The binder covers a mostly helical surface of a DUF1403 domain-containing protein from Hyphomicrobiales. Helices from near both ends of the target chain form a strip rich in alanine, leucine and valine, bordered by loops and several arginines. The binder is a 64-residue minibinder.

Target sequence: MVPYMAGSTLNSLDNLFPSDAPWLGAWRQRLALKAAAAAIKLMRRTEDESALRDAWYLRQDEDDPGPAGNVLLAWRKLAGRSLPPSSENLQSVADLLGIIWSNDFDELVARIEEDVRTGAPAPLVAARAGTEVMRENPNAEALAWWVADLALSWRMGWSPAVPLLGLQIHAPLLRTGPDRRRGRPGDPFFERAACLAAALGAAEACRLAVGISQRAERLRAVELKLRSKAAGGVIALLMTDDAVSGSLTTGTMTRWASRRLFERLHQFEAVRELSGRATFRLYGL

Starting binder: MSKEDDEEDKREIAIVIKAMMESVKAVIEYLRNNKGGMSKEERKELIEMLEEMYKVLKDLLKNL

The predicted pose of the binder on its target:
Amino acid sequence: MVPYMAGSTLNSLDNLFPSDAPWLGAWRQRLALKAAAAAIKLMRRTEDESALRDAWYLRQDEDDPGPAGNVLLAWRKLAGRSLPPSSENLQSVADLLGIIWSNDFDELVARIEEDVRTGAPAPLVAARAGTEVMRENPNAEALAWWVADLALSWRMGWSPAVPLLGLQIHAPLLRTGPDRRRGRPGDPFFERAACLAAALGAAEACRLAVGISQRAERLRAVELKLRSKAAGGVIALLMTDDAVSGSLTTGTMTRWASRRLFERLHQFEAVRELSGRATFRLYGL
Amino acid sequence: MSKEDDEEDKREIAIVIKAMMESVKAVIEYLRNNKGGMSKEERKELIEMLEEMYKVLKDLLKNL
């Protein structure tokens, strides 16, 4: 049966990653970026991953990240959140996504919690949660996918959550049923689409983990060679986030020292240069 | 069930099997490159089990 086979794909993620791997934060936040880039298209916006990174990582402290940055922040909250959620958590996400919710989220949270307790396959728990969002507000598809991903992680016991389904919103392979329309929360065939999205999302997450873990290993090796206490703080940020500004300043690092550090890390292939430009560079694992 | 329903089921099952094969392949690659938390013997045994799982999935896909 497709739901149980999709569940086996999710178990591969459980087997791959010890709960204390230092690069897991970077991996979760990379998945959050990819999910946000997919979700923002549902909101009739055109920002890609690069534009979302710029809106978030290049903002001044306390500056409004803007509408695109708010979508990324919503998915970052998923990827950094301990489970279970509160109604206040879901309301703040709805606000970030610009989605009006007429009731509080208490009933939604209670329905997901009940479904988790009954032990249904994780992709079905996710599908039901997303469908419930669409039932309440048919214009809330971005929130529906966000809540589906929340419910998936909750059912799997993943804390913080792992964004998976959001990456697959526009995947051509999610077109199921007789008319081959995009599988959407609330559609009659969405449970089938969610199973496919879980399997495809898990496979992509595994591929990302291989690359990120290899760069994390090189980053650790360079850290040992540098013998720099100040560099350790920057390296810790690289392990826990999708990207870091090449001009980062800290209490112990000037922007010029950071630029030199990132040039060395890039030469050692311990980080990628994510921006493709000479200034305002972003680096990540 | 109709013939179109059977073909759609086979399509969906194939998608899931291919995704499982990709995940297994990635886990094998990770285990070959990472020493932490597991003995050499434990890693070897897990890799061998995953390689057998990949073969079973490949056969399932071929016979679908």

Every structure and binding outcome here is a computed prediction rather than a measurement. Each candidate is compared with its parent, the best design up to that point. Binder residues are spelled out (valine 16), while three-letter names (Leu16) always belong to the target.

## Candidate 1

Q: What follows from swapping glutamate 12 to asparagine and alanine 19 to serine?

A: Binding is predicted to diminish sharply, and no reliable complex emerges. In the parent, glutamate 12 forms a salt bridge with Arg192 and lies against Leu196, while alanine 19 nestles against Ala199 and Leu200. Losing the charge or putting a hydroxyl on that nonpolar patch could each be costly.

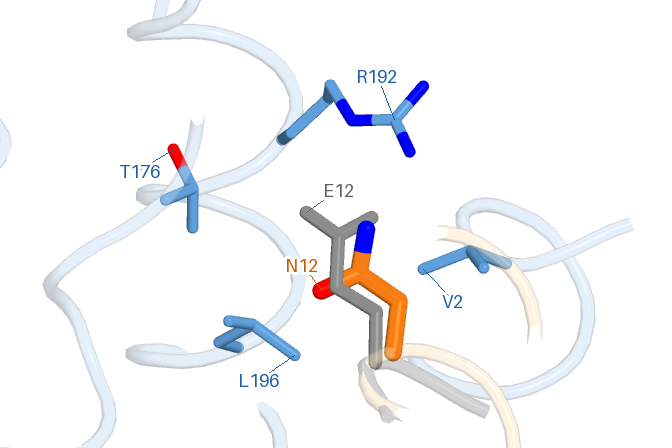
Glutamate 12 to asparagine, overlaid on the parent's pose near Arg192 and Leu196, with the old side chain gray, the new one orange and target residues blue. Throughout, dashed lines are the polar contacts of just the one model drawn; the text goes by what most predictions agree on, which may be fewer bonds.

## Candidate 2

Q: How does the binder fare with serine 23 to leucine and valine 27 to isoleucine?

A: The pair is predicted to diminish binding. Leucine 23 rests on Thr9, Ala203 and Cys206, which serine only grazes, and isoleucine 27 keeps valine's contact with Leu16. The contacts do not explain the setback.

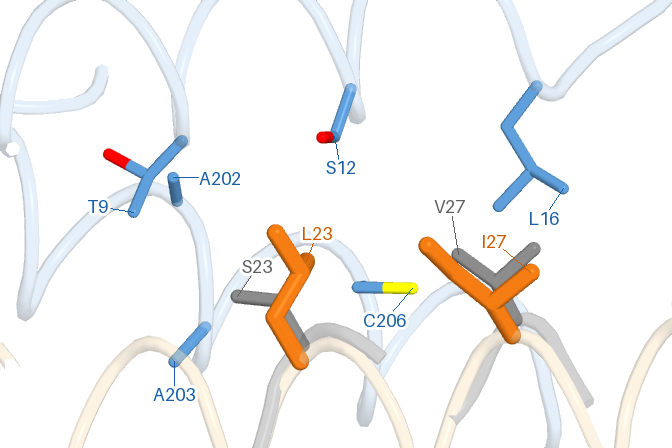
Serine 23 to leucine and valine 27 to isoleucine, near Thr9, Leu16 and Cys206.

## Candidate 3

Q: What about alanine 19 to lysine, valine 27 to alanine and tyrosine 30 to histidine?

A: Predicted binding diminishes greatly, with no dependable pose. Lysine probably fits poorly in alanine's spot against Ala199 and Leu200. The other swaps shrink side chains that meet Leu16 (position 27) and Trp23 and Ser213 (position 30), so all three may contribute.

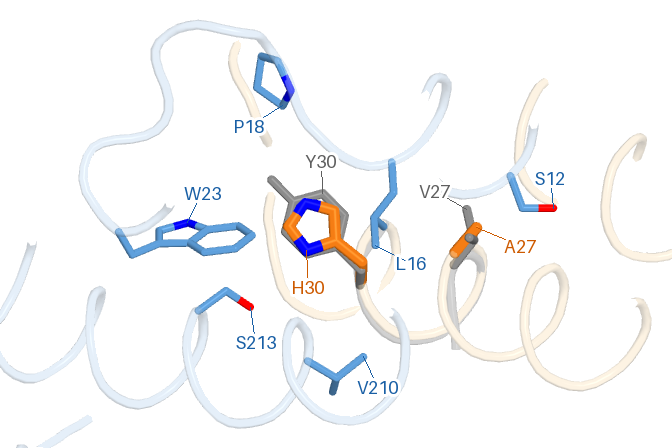
Tyrosine 30 to histidine and valine 27 to alanine, overlaid on the parent's pose near Leu16, Trp23 and Ser213.

## Candidate 4

Q: What is the effect of serine 23 to methionine with tyrosine 30 to leucine?

A: This candidate is predicted to boost binding and becomes the parent. Methionine 23 settles among Thr9, Leu13, Ala202, Ala203 and Cys206, apparently filling a hollow that serine leaves open. Leucine 30 keeps tyrosine's contact with Trp23 and trades Ser213 for the nonpolar Phe17, Ala209 and Val210. Either swap could account for the gain.

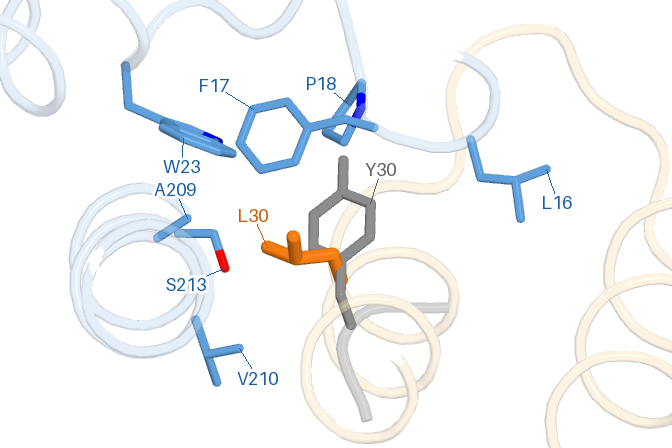
Tyrosine 30 to leucine, among Phe17, Trp23, Ala209 and Val210.

## Candidate 5

Q: Where do methionine 20 to glutamine and alanine 26 to threonine lead?

A: They are predicted to diminish binding. Glutamine 20 stays on Thr9 and adds a hydrogen bond to Ser12, and threonine 26 extends from Cys206 to Arg207 and Val210. However, leucine 30 loses Phe17 and Ala209, and glutamate 29 leaves Val210. The new contacts may come at the price of nonpolar packing farther along the helix.

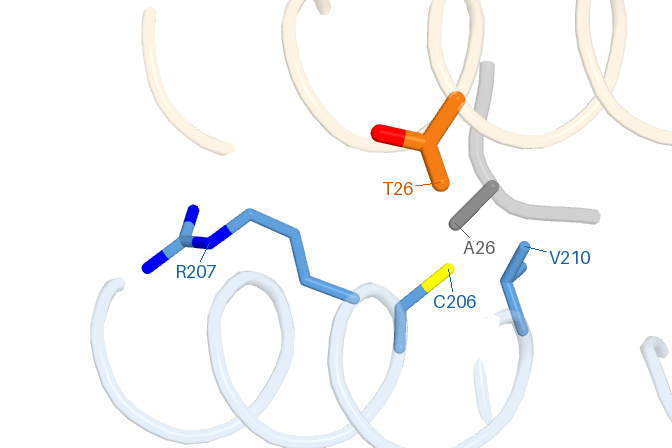
Alanine 26 to threonine, beside Cys206, Arg207 and Val210.

## Candidate 6

Q: What happens with glutamate 8 to aspartate, valine 16 to leucine and leucine 30 to arginine?

A: The prediction is greatly diminished binding, without a trustworthy pose. Arginine would bring a charge into leucine 30's greasy niche by Phe17 and Trp23, a likely problem. Aspartate also shortens the side chain that pairs with Arg180, and leucine reshapes the one against Ala199.

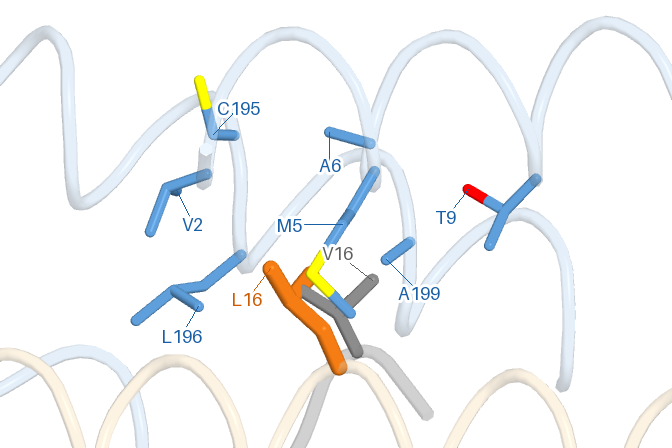
Valine 16 to leucine, near Met5, Leu196 and Ala199.

## Candidate 7

Q: How do glutamate 8 to leucine and arginine 11 to lysine affect the complex?

A: Binding is predicted to diminish. Leucine 8 gives up the salt bridge with Arg180 and only brushes Arg192. Arginine 11 hydrogen-bonds to the backbone of Leu173 and Arg175, whereas lysine finds no lasting contact. Arginine's broad, forked tip may suit this loop in a way that positive charge alone does not.

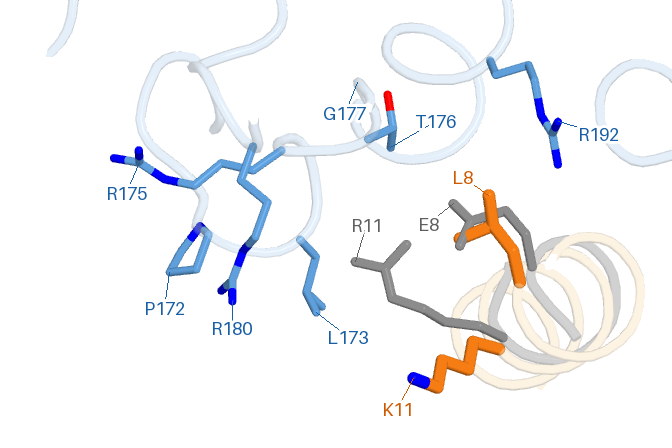
Arginine 11 to lysine and glutamate 8 to leucine, near Leu173, Arg175 and Arg180.

## Candidate 8

Q: What comes of glutamate 12 to aspartate, methionine 20 to glutamate and methionine 23 to arginine?

A: Together they are predicted to diminish binding severely. Aspartate 12 retains the Arg192 salt bridge, and glutamate 20 still touches Thr9. Arginine 23 keeps Ala203 and Cys206 but loses Thr9, Leu13 and Ala202, suggesting that the hollow accommodates a charge poorly.

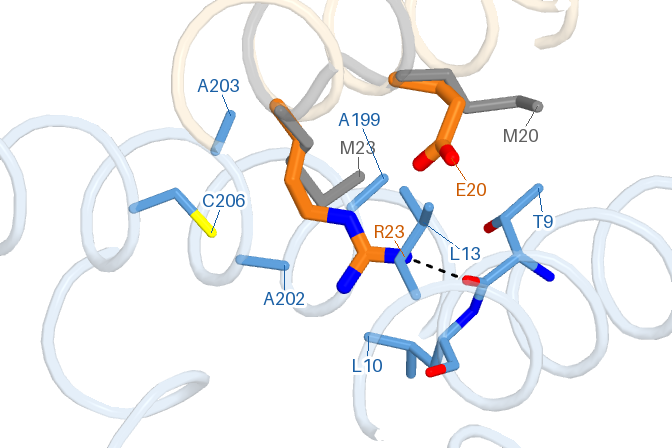
Methionine 23 to arginine and methionine 20 to glutamate, near Thr9, Leu13 and Cys206.

## Candidate 9

Q: And arginine 11 to aspartate, glutamate 12 to leucine and methionine 23 to phenylalanine?

A: Predicted binding diminishes steeply, and no convincing pose remains. The swaps remove the groups that bond to the Leu173 and Arg175 backbone and pair with Arg192. A rigid ring may also fit the hollow by Leu13 less well than methionine, though the effects cannot be separated.

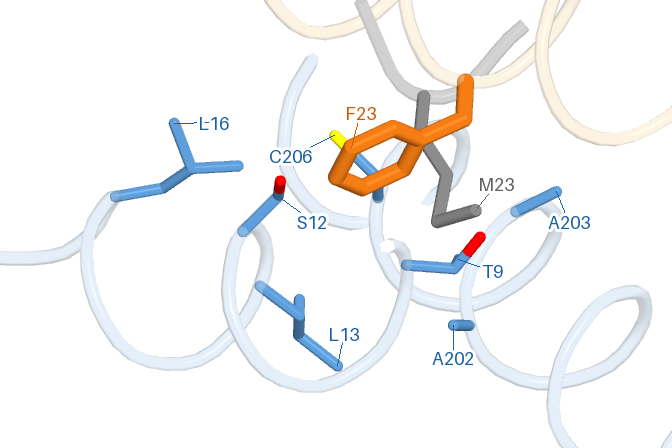
Methionine 23 to phenylalanine, near Thr9, Leu13 and Cys206.

## Candidate 10

Q: What results from valine 16 to isoleucine and leucine 31 to tryptophan?

A: A boost in binding is predicted, making this the new parent. Valine 16 rests on Ala199, while isoleucine, one carbon larger, also reaches Met5, Ala6 and Leu196. Leucine 31 has no stable partner on the target, but tryptophan lies against Pro18 and hydrogen-bonds to the Leu16 backbone. Both additions plausibly help.

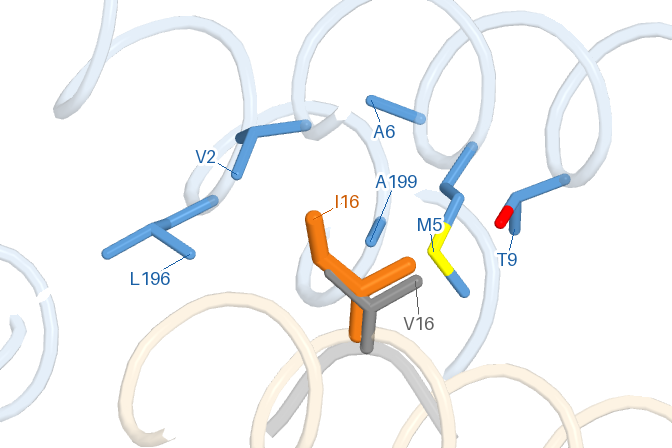
Valine 16 to isoleucine, among Met5, Ala6, Leu196 and Ala199.

## Candidate 11

Q: How does methionine 23 to alanine play out alongside alanine 26 to asparagine?

A: These swaps are predicted to diminish binding. Alanine 23 touches Leu13, Ala203 and Cys206 but loses Thr9 and Ser12, probably leaving the hollow underfilled. Asparagine 26 adds Arg207 and Val210, as threonine does in candidate 5, again with no net benefit to the candidate.

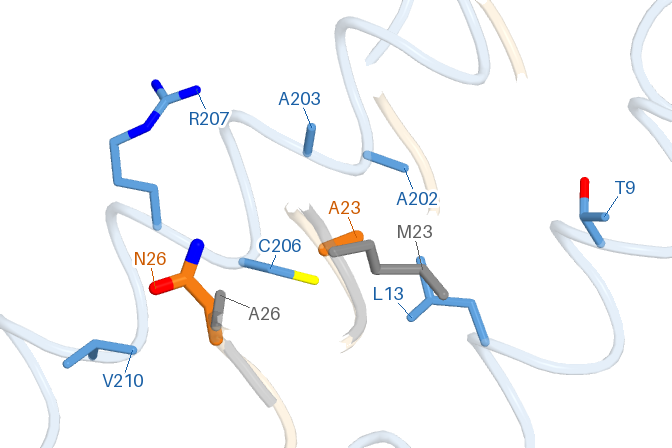
Methionine 23 to alanine and alanine 26 to asparagine, near Leu13, Cys206 and Arg207.

## Candidate 12

Q: What follows from isoleucine 15 to valine, leucine 46 to histidine and leucine 50 to tyrosine?

A: Binding is predicted to diminish greatly. Valine 15 still meets Leu173, Leu196 and Leu200, though with less bulk. On the binder's second helix, both replacements lose touch with Leu16, and tyrosine merely skims Asn15. Tryptophan 31 also loses its hydrogen bond and leucine 30 leaves Trp23, so the disturbance seems to spread.

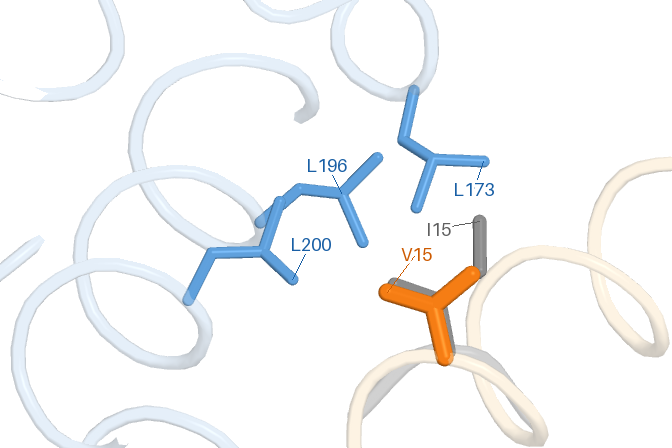
Isoleucine 15 to valine, against Leu173, Leu196 and Leu200.

## Candidate 13

Q: What do valine 27 to methionine, leucine 30 to valine and glycine 36 to histidine do?

A: The trio is predicted to boost binding and is carried forward as the parent. Methionine 27 reaches beyond Leu16 to Leu13, Phe17 and Cys206. The smaller valine 30 gives up Phe17 but keeps Pro18, Trp23, Ala209 and Val210, perhaps making room for the methionine.

In the binder's loop, histidine 36 meets Asp20 and Pro22, where glycine has no lasting contact. Asparagine 33 also gains a hydrogen bond to the Val210 backbone. No single swap can be credited.

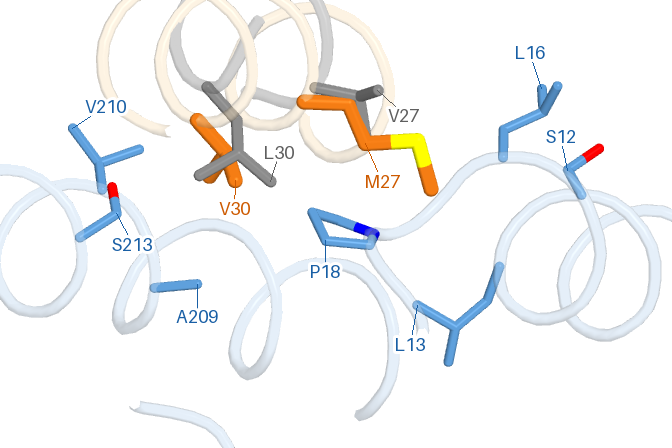
Leucine 30 to valine and valine 27 to methionine, near Leu13, Leu16, Pro18 and Val210.

## Candidate 14

Q: What is the outcome of glutamate 12 to methionine with asparagine 33 to proline?

A: Diminished binding is predicted. Methionine 12 lies against Val2, Arg192 and Leu196 but cannot form a salt bridge. Aspartate 9 loses its own bridge to Arg192, although aspartate 5 gains one. Proline 33 forfeits asparagine's hydrogen bonds to Val210 and Ser213 and may distort the end of the helix.

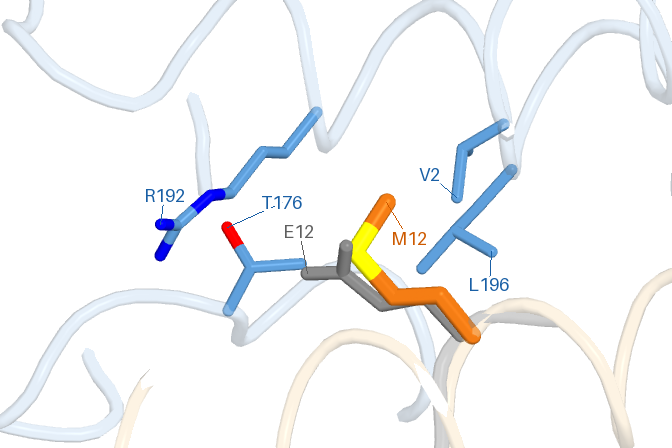
Glutamate 12 to methionine, near Val2, Arg192 and Leu196.

## Candidate 15

Q: How about glutamate 12 to asparagine with isoleucine 17 to phenylalanine?

A: This pair is predicted to diminish binding sharply. Asparagine 12 touches Val2 and Leu196 but loses Arg192, while phenylalanine 17 hardly meets Met5, on which isoleucine rests. Methionines 23 and 27 lose Ala202 and Leu13 respectively, hinting at a looser fit along the helix.

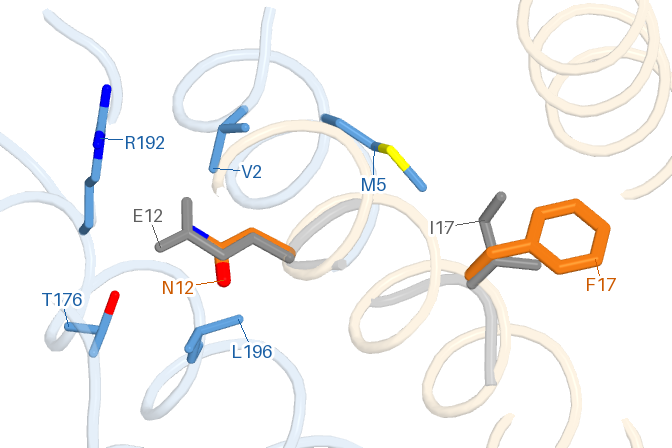
Glutamate 12 to asparagine and isoleucine 17 to phenylalanine, near Met5, Arg192 and Leu196.

## Candidate 16

Q: What happens with glutamate 12 to aspartate, glycine 37 to histidine and leucine 50 to tyrosine?

A: Predicted binding diminishes. Aspartate 12 preserves the Arg192 salt bridge, histidine 37 gains Ala21 and Pro22, and tyrosine 50 hydrogen-bonds to Asn15 and the Ser12 backbone. Yet methionines 23 and 27 both lose Leu13, and isoleucine 16 loses Val2. Gains at the rim may not repay weaker central packing.

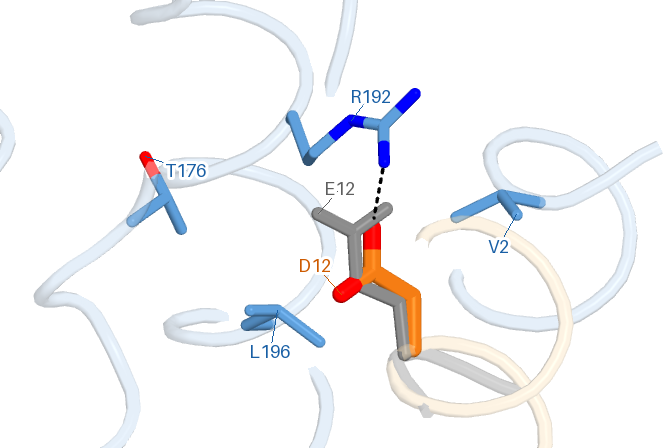
Glutamate 12 to aspartate, near Arg192 and Leu196.

## What the predictions favor

Candidate 13 is the best design overall and is predicted to bind far better than the start, with a confidently modelled interface. It carries isoleucine 16, methionines 23 and 27, valine 30, tryptophan 31 and histidine 36.

Final binder: MSKEDDEEDKREIAIIIKAMMEMVKAMIEVWRNNKHGMSKEERKELIEMLEEMYKVLKDLLKNL

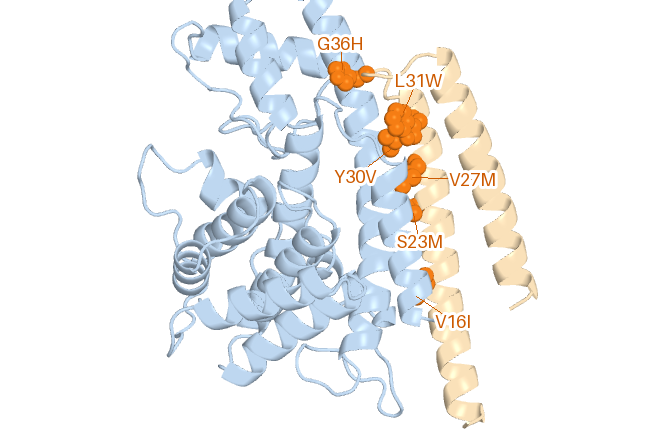
The final complex, with the target pale blue, the binder pale orange and side chains that differ from the start as orange spheres.

Every candidate combines swaps, so preferences at single positions are inferences. The predictions favor a nonpolar face along the binder's first helix: isoleucine 15 against Leu173, Leu196 and Leu200, isoleucines 16 and 17 by Met5, and small alanines at 19 and 26. Flexible methionines at 23 and 27 fill the space around Leu13 and Cys206, and a modest aliphatic residue at 30 meets Trp23 and Val210.

At one end of that face, the models favor glutamate 12 paired with Arg192 and arginine 11 bonded to the target's loop backbone. At the other, they favor tryptophan 31 by Pro18, asparagine 33 by Ser213 and histidine 36 by Pro22.

The predictions argue against charges at 19, 20, 23 or 30, larger polar residues at 26, tyrosine at 50 and replacing glutamate 12, even with aspartate. They also disfavor new rim contacts that cost packing in the nonpolar center.